Side-chain replacements in an antibody Fv against a DUF2218 protein

The target was a DUF2218 domain-containing protein from Actinomycetes, possibly a single domain of it.

Target sequence: MTQQSFRQTANVTIDRPARYGKQLASHIGHKVTVDTVDNGWIAHIAGGLGSITPQASTLDLVAEGVDDASLERIKDVLERHLRKFAGELDIKVDWS

Starting Fv, numbered sequentially along each chain: VH: QVQLVQSGAEVKKPGSSVKVSCKASGYTFTFEFFHWVRQAPGQGLEWIGYIFPEAGKTEYNQKFKDKATITADESTNTAYMELSSLRSEDTAVYYCARLTFLYGYWGQGTLVTVSS VL: DIQMTQSPSTLSASVGDRVTITCSASSSVTYVHWYQQKPGKAPKLLIYTTSNLQSGVPARFSGSGSGTEFTLTISSLQPDDFATYYCHQLGRWPYTFGQGTKVEVK

Structure prediction before any mutation:
Amino acid sequence: MTQQSFRQTANVTIDRPARYGKQLASHIGHKVTVDTVDNGWIAHIAGGLGSITPQASTLDLVAEGVDDASLERIKDVLERHLRKFAGELDIKVDWS
Amino acid sequence: QVQLVQSGAEVKKPGSSVKVSCKASGYTFTFEFFHWVRQAPGQGLEWIGYIFPEAGKTEYNQKFKDKATITADESTNTAYMELSSLRSEDTAVYYCARLTFLYGYWGQGTLVTVSS
Amino acid sequence: DIQMTQSPSTLSASVGDRVTITCSASSSVTYVHWYQQKPGKAPKLLIYTTSNLQSGVPARFSGSGSGTEFTLTISSLQPDDFATYYCHQLGRWPYTFGQGTKVEVK
């Protein structure tokens, strides 16, 4: 039986990744603990972690759940809120 | 300090319904799972289902899908479970809980007794 | 559904005994958690993610295992340890508990 990983990554191409990353982290930080780290933020969501890391042309998201349901909730929270803030942009969030 | 405080014991007649509450304090539960677990007299623990309040997302054990309805009110940090069409077999202690991860918090339990 | 089967169902032991409880899953799971429950009380988390002791849990408790076979060990049973123990999986819903192991005074 293969052990299933509860970790996925999305590298979201977006204008001004640092601005949207900060906005996402700030909004989520009203509801949960968000740690500021050298190059981004780590949010404590659904019993797991959501990492938000701005790069030159992408906003890199990592979802790490404690199980499948946790992983799904973290991905959904990060994606929905990012889409809300990037409303006029047609961003693609592809998890792998 | 996270605490889960449940509503008091209930005595109900067969065919009626009951709604159990579970109020959380200590943290905002917006991005957390609330689980419900039952324990019939002298028996083990059975998982009923959960709610993730922020998304309104629920999942149920198939055994309880037609019996239990789980809801939440984010403004009061309260989860609810309603049991319908009560039968004597529904007599149990019902717990709300954060089951996984570092916290492992359980409510004190709510005894629901179904008796004519 | 992943069935969790504990062995033994009941165990008679004396203070100072080494106690081992096993939990077998019907298919592979990533982690199990172990709970202790005393009569009239809610379950209490002892061990999370198979082998990590919850804060405040004595070092005589330990957990191990992987795949389909997991164990809880009490190295030297104390009077406070007479209770019922449950293993629990959260890898795939419905989330399931073992049927419980009652550790009682010999």

All structures and binding effects described here were predicted by computation, and none was measured in an experiment.

Round 1. The replacement VL S27Q lengthened a polar side chain in CDR-L1, where serine had no persistent contact with the target. The variant was a poorer predicted binder than the starting design, which remained the incumbent. Glutamine formed no lasting contact either, so the contacts did not explain the decline.

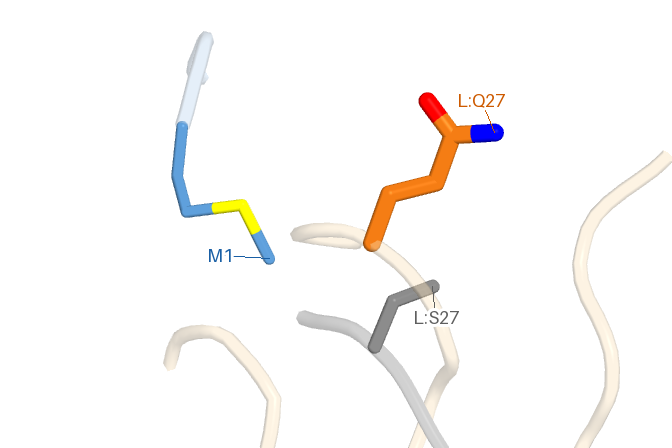
VL S27Q near target M1, with the old side chain in gray, the new one in orange and target residues in blue. Each close-up shows one of several predicted models, with close polar atoms joined by dashes; the text goes by what most predictions agree on, which may be fewer bonds.

Round 2. In CDR-H2, VH K57 only grazed target R73, and K57D reversed its charge. This was predicted to be deleterious and was not kept. The aspartate variant could not be placed reliably on the target. An acid near an arginine looks attractive on paper, but aspartate may have been too short to reach, and the nearby helix also carries an acid, target D76.

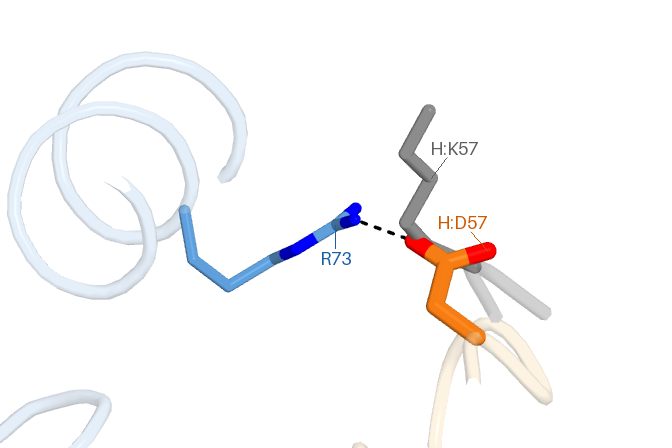
VH K57D beside target R73.

Round 3. VH E32, in CDR-H1, lightly touched target loop residues A46 and G47. E32K exchanged its carboxylate for a longer, positively charged side chain. The result was far inferior by the score, and glutamate stayed. No dependable binding pose emerged. Backbone NH groups in a loop can donate hydrogen bonds to a carboxylate but not to a lysine amine, which may be why the exchange was so costly.

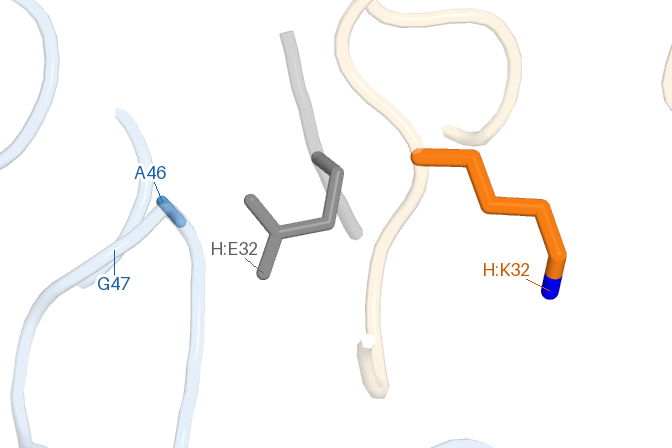
VH E32K laid onto the earlier design's pose, with target A46 and G47.

Round 4. VL T30 of CDR-L1 rested against target F6, and T30I replaced its hydroxyl with a larger hydrocarbon branch. The variant was a poorer predicted binder and was dropped. Its position on the target was uncertain. Although isoleucine often pairs well with an aromatic ring, this site near the target's polar N-terminal residues may prefer a side chain with a polar group.

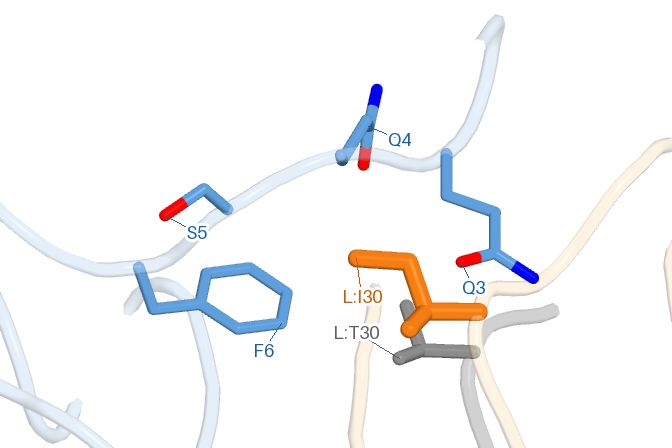
VL T30I with target Q3, Q4, S5 and F6.

Round 5. VH F31L put a smaller, aliphatic side chain into CDR-H1. The phenylalanine had packed against target K31, V32, I45, V77 and H81, while its backbone hydrogen-bonded to that of target A46. The replacement was predicted to be beneficial, and the variant became the incumbent. Leucine gave up I45 and H81 but retained K31, V32, V77 and the backbone bond. It probably fitted this largely nonpolar pocket more comfortably than the rigid ring did, a reminder that touching more residues need not improve a design.

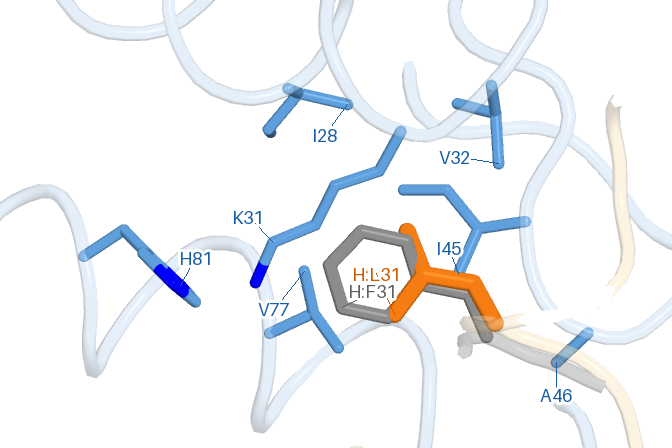
VH F31L among target I28, K31, V32, I45, A46, V77 and H81.

Round 6. VH Y50 in CDR-H2, which had packed on target A69 at the start, only brushed it in the incumbent. Y50L removed the ring and its hydroxyl. The variant was inferior by the score, so tyrosine was retained. Leucine had no consistent contact with the target. The lost contact was a small one, and the ring may also have supported neighboring binder loops.

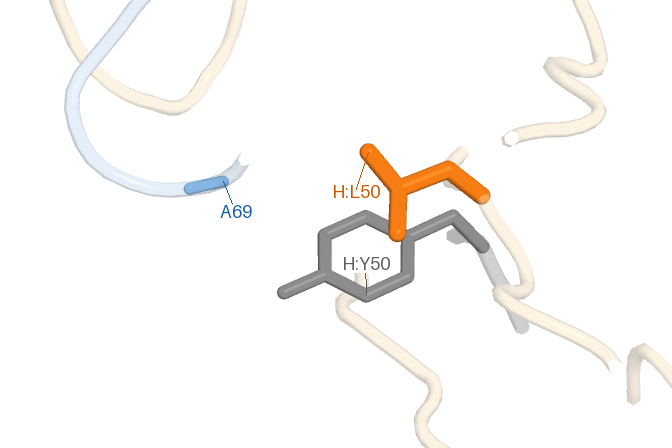
VH Y50L near target A69.

Round 7. VH F52, also in CDR-H2, lay against target A46, R73 and V77. F52M substituted a flexible hydrophobic chain for its ring. This gave a much poorer predicted binder, which was discarded. The variant had no trustworthy pose. A flat aromatic face can cover small nonpolar residues while lying along an arginine, and methionine probably could not supply the same surface.

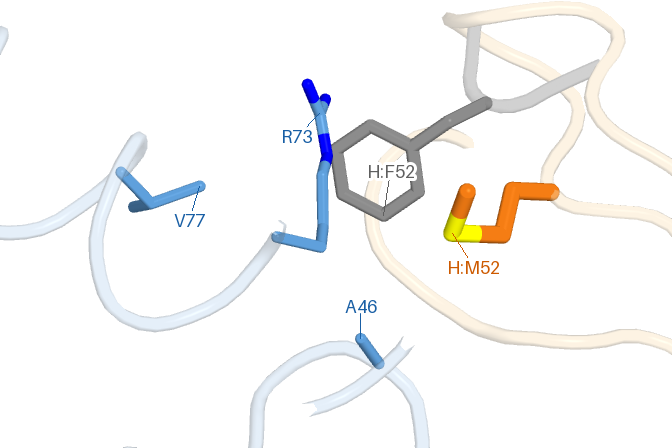
VH F52M with target A46, R73 and V77.

Round 8. VL G91L added a bulky side chain in CDR-L3, where glycine made only glancing contact with target D67 and D68. The replacement was predicted to be strongly deleterious, and the incumbent stood. How the variant would sit on the target was unresolved. Leucine may have crowded these acidic residues, or the binder loop may have needed a backbone shape that glycine adopts most easily.

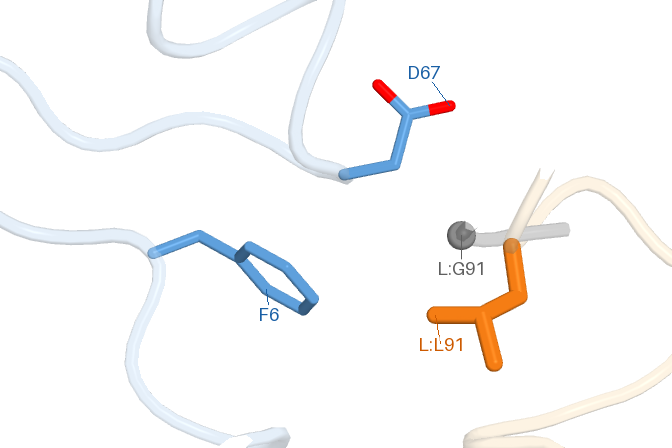
VL G91L with target F6 and D67.

Round 9. In the incumbent, VH E32 packed on target A46 and hydrogen-bonded to the backbone of target G47. E32M offered a nonpolar side chain of similar length. By the score it was far inferior, and it was rejected. As with lysine, no reliable pose was obtained. Both replacements removed the carboxylate, suggesting that this position needed a good hydrogen-bond acceptor and that filling the space was not enough.

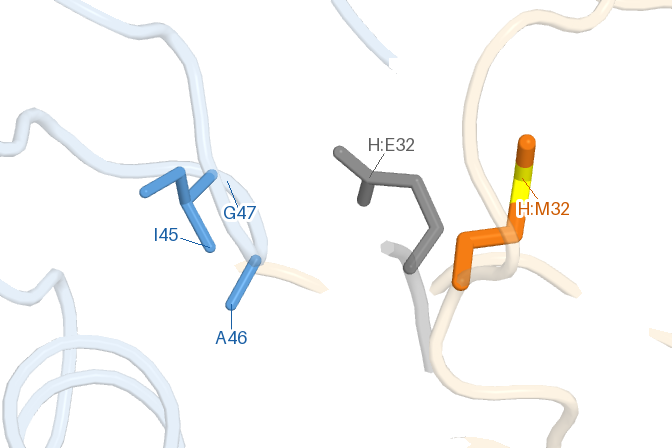
VH E32M laid onto the earlier design's pose, with target I45, A46 and G47.

Round 10. VL Y31 in CDR-L1 formed a hydrogen bond to the backbone of target V66. Y31D made this side chain short and acidic. The variant was a far poorer predicted binder and was not carried forward. Its placement was too uncertain to assign contacts. Aspartate presumably lacked the reach for the tyrosine's bond, and it would have brought negative charge toward target D67.

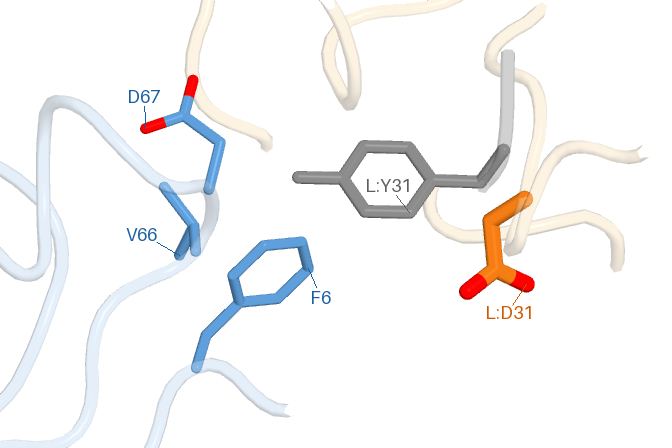
VL Y31D with target F6, V66 and D67.

Round 11. VH F101 in CDR-H3 packed against target G47 and V66, and F101L exchanged its ring for a branched aliphatic group. The variant was superior by the score and took over as the incumbent, now carrying VH F31L and F101L. The pose shifted: leucine packed on target E64 and V66 and made a backbone-to-backbone hydrogen bond with G47. Elsewhere, VH L102 gained packing on target L49 and VL T30 gained a hydrogen bond to the backbone of target Q4, while VH F33 lost target A69 and VH F52 lost target V77. The smaller side chain probably let CDR-H3 settle closer, so the benefit may have come from the whole rearrangement.

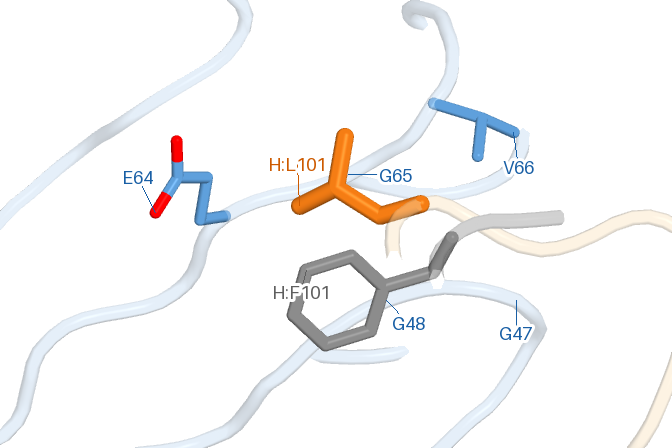
VH F101L with the old binder laid onto the new pose, showing target G47, G48, E64, G65 and V66.

Round 12. VH E32D shortened by a methylene group the acid that hydrogen-bonded to the backbone of target G47. The replacement was predicted to be neutral, and the incumbent kept its glutamate. Aspartate preserved the bond and also packed on target A46. Set beside the lysine and methionine results, this suggested that the carboxylate mattered more than its exact reach.

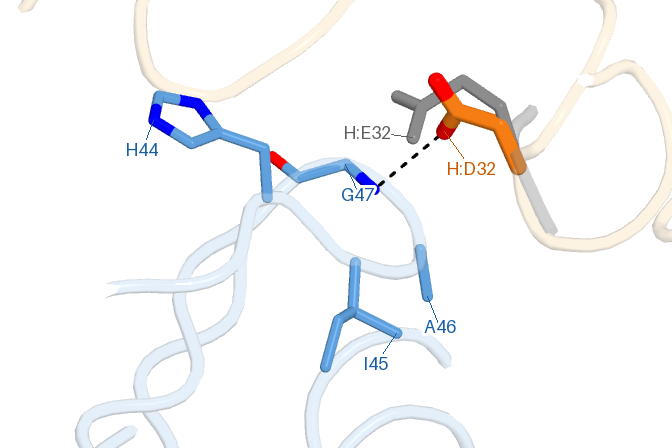
VH E32D with target H44, I45, A46 and G47.

Round 13. VH T28 in CDR-H1 packed on target K31 and hydrogen-bonded to its backbone. T28G removed the side chain altogether. The variant was a better predicted binder and became the incumbent, with both earlier leucines retained. Glycine bonded to target K31 through its own backbone, while VL T30 lost its packing on target Q4. The extra room or flexibility may have let the two backbones meet more favorably, making the threonine side chain unnecessary.

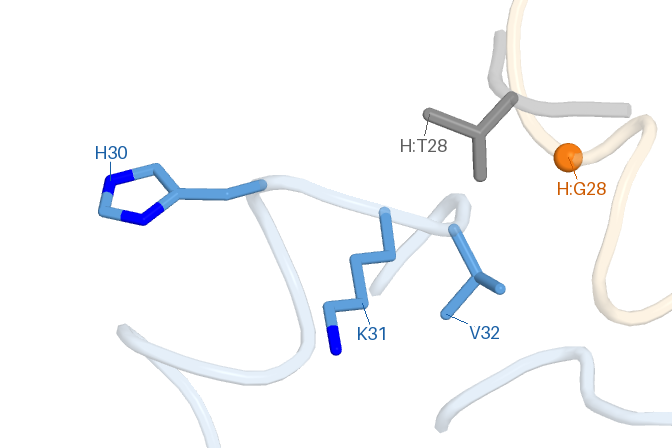
VH T28G with target H30, K31 and V32.

Round 14. VL T30 still hydrogen-bonded to the backbone of target Q4, and T30K placed a long basic side chain there. The variant was about level with the incumbent by the score and was not adopted. Lysine packed on target F6 in place of that bond, and VH F33 regained target A69. These changes may have offset one another. Tolerance of lysine but not isoleucine fitted a preference for a polar group, although the two were tried in different backgrounds.

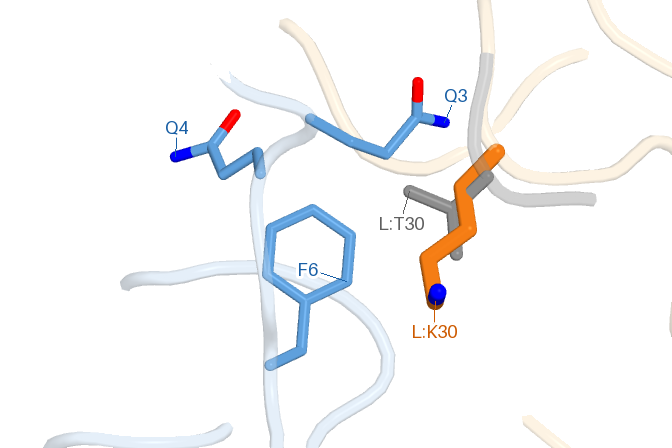
VL T30K with target Q3, Q4 and F6.

Round 15. VH L31 packed against target K31, V32 and V77 and shared a backbone hydrogen bond with A46. L31N introduced a polar amide of roughly similar shape. This was predicted to be severely deleterious, so leucine remained. No convincing pose was found. Burying an amide among valines likely cost hydration without providing partners in return. Of the residues tried here, the medium-sized hydrophobe fared best, followed by the aromatic one.

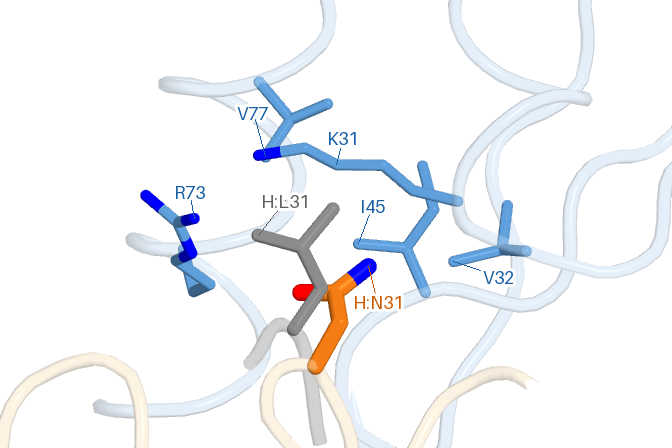
VH L31N with target K31, V32, I45, R73 and V77.

The best design overall carried VH T28G, F31L and F101L, with VL unchanged. It was a far better predicted binder than the starting Fv, and its interface was modelled with confidence.

Final sequence: VH: QVQLVQSGAEVKKPGSSVKVSCKASGYGFTLEFFHWVRQAPGQGLEWIGYIFPEAGKTEYNQKFKDKATITADESTNTAYMELSSLRSEDTAVYYCARLTLLYGYWGQGTLVTVSS VL: DIQMTQSPSTLSASVGDRVTITCSASSSVTYVHWYQQKPGKAPKLLIYTTSNLQSGVPARFSGSGSGTEFTLTISSLQPDDFATYYCHQLGRWPYTFGQGTKVEVK

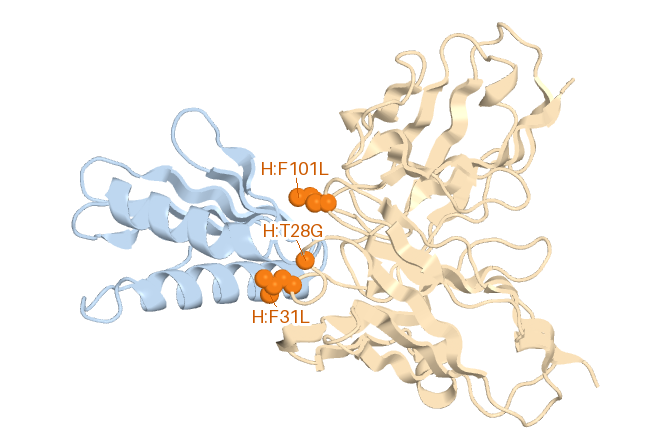
The whole final complex, with the target in pale blue, the binder in pale orange and side chains that differ from the start as orange spheres.

For this target, the predictions favored compact residues where the binder's backbone met the target's. These were glycine at VH 28 against target K31, leucine at VH 31 in the pocket formed by target K31, V32 and V77, and leucine at VH 101 beside target G47, E64 and V66. They also favored an acid of either length at VH 32 for the target G47 backbone, an aromatic ring at VH 52 against target A46 and R73, and tyrosine at VL 31 to reach the target V66 backbone.

Other modelled contacts were never tested by replacement. VH F33 packed on target A46, S70 and R73, VH L102 packed on target L49, and VL W93 and Y95 hydrogen-bonded to target D67. VH E54 formed a salt bridge with target R80, though it also lay close to the like charge of D76.

The predictions weighed most heavily against a polar amide at VH 31, loss of the acid at VH 32, loss of the ring at VH 52, a short acid at VL 31 and bulk at VL 91. They also favored leaving VH Y50, VH K57 and VL S27 in place despite their marginal or absent contacts, and keeping a polar group at VL 30.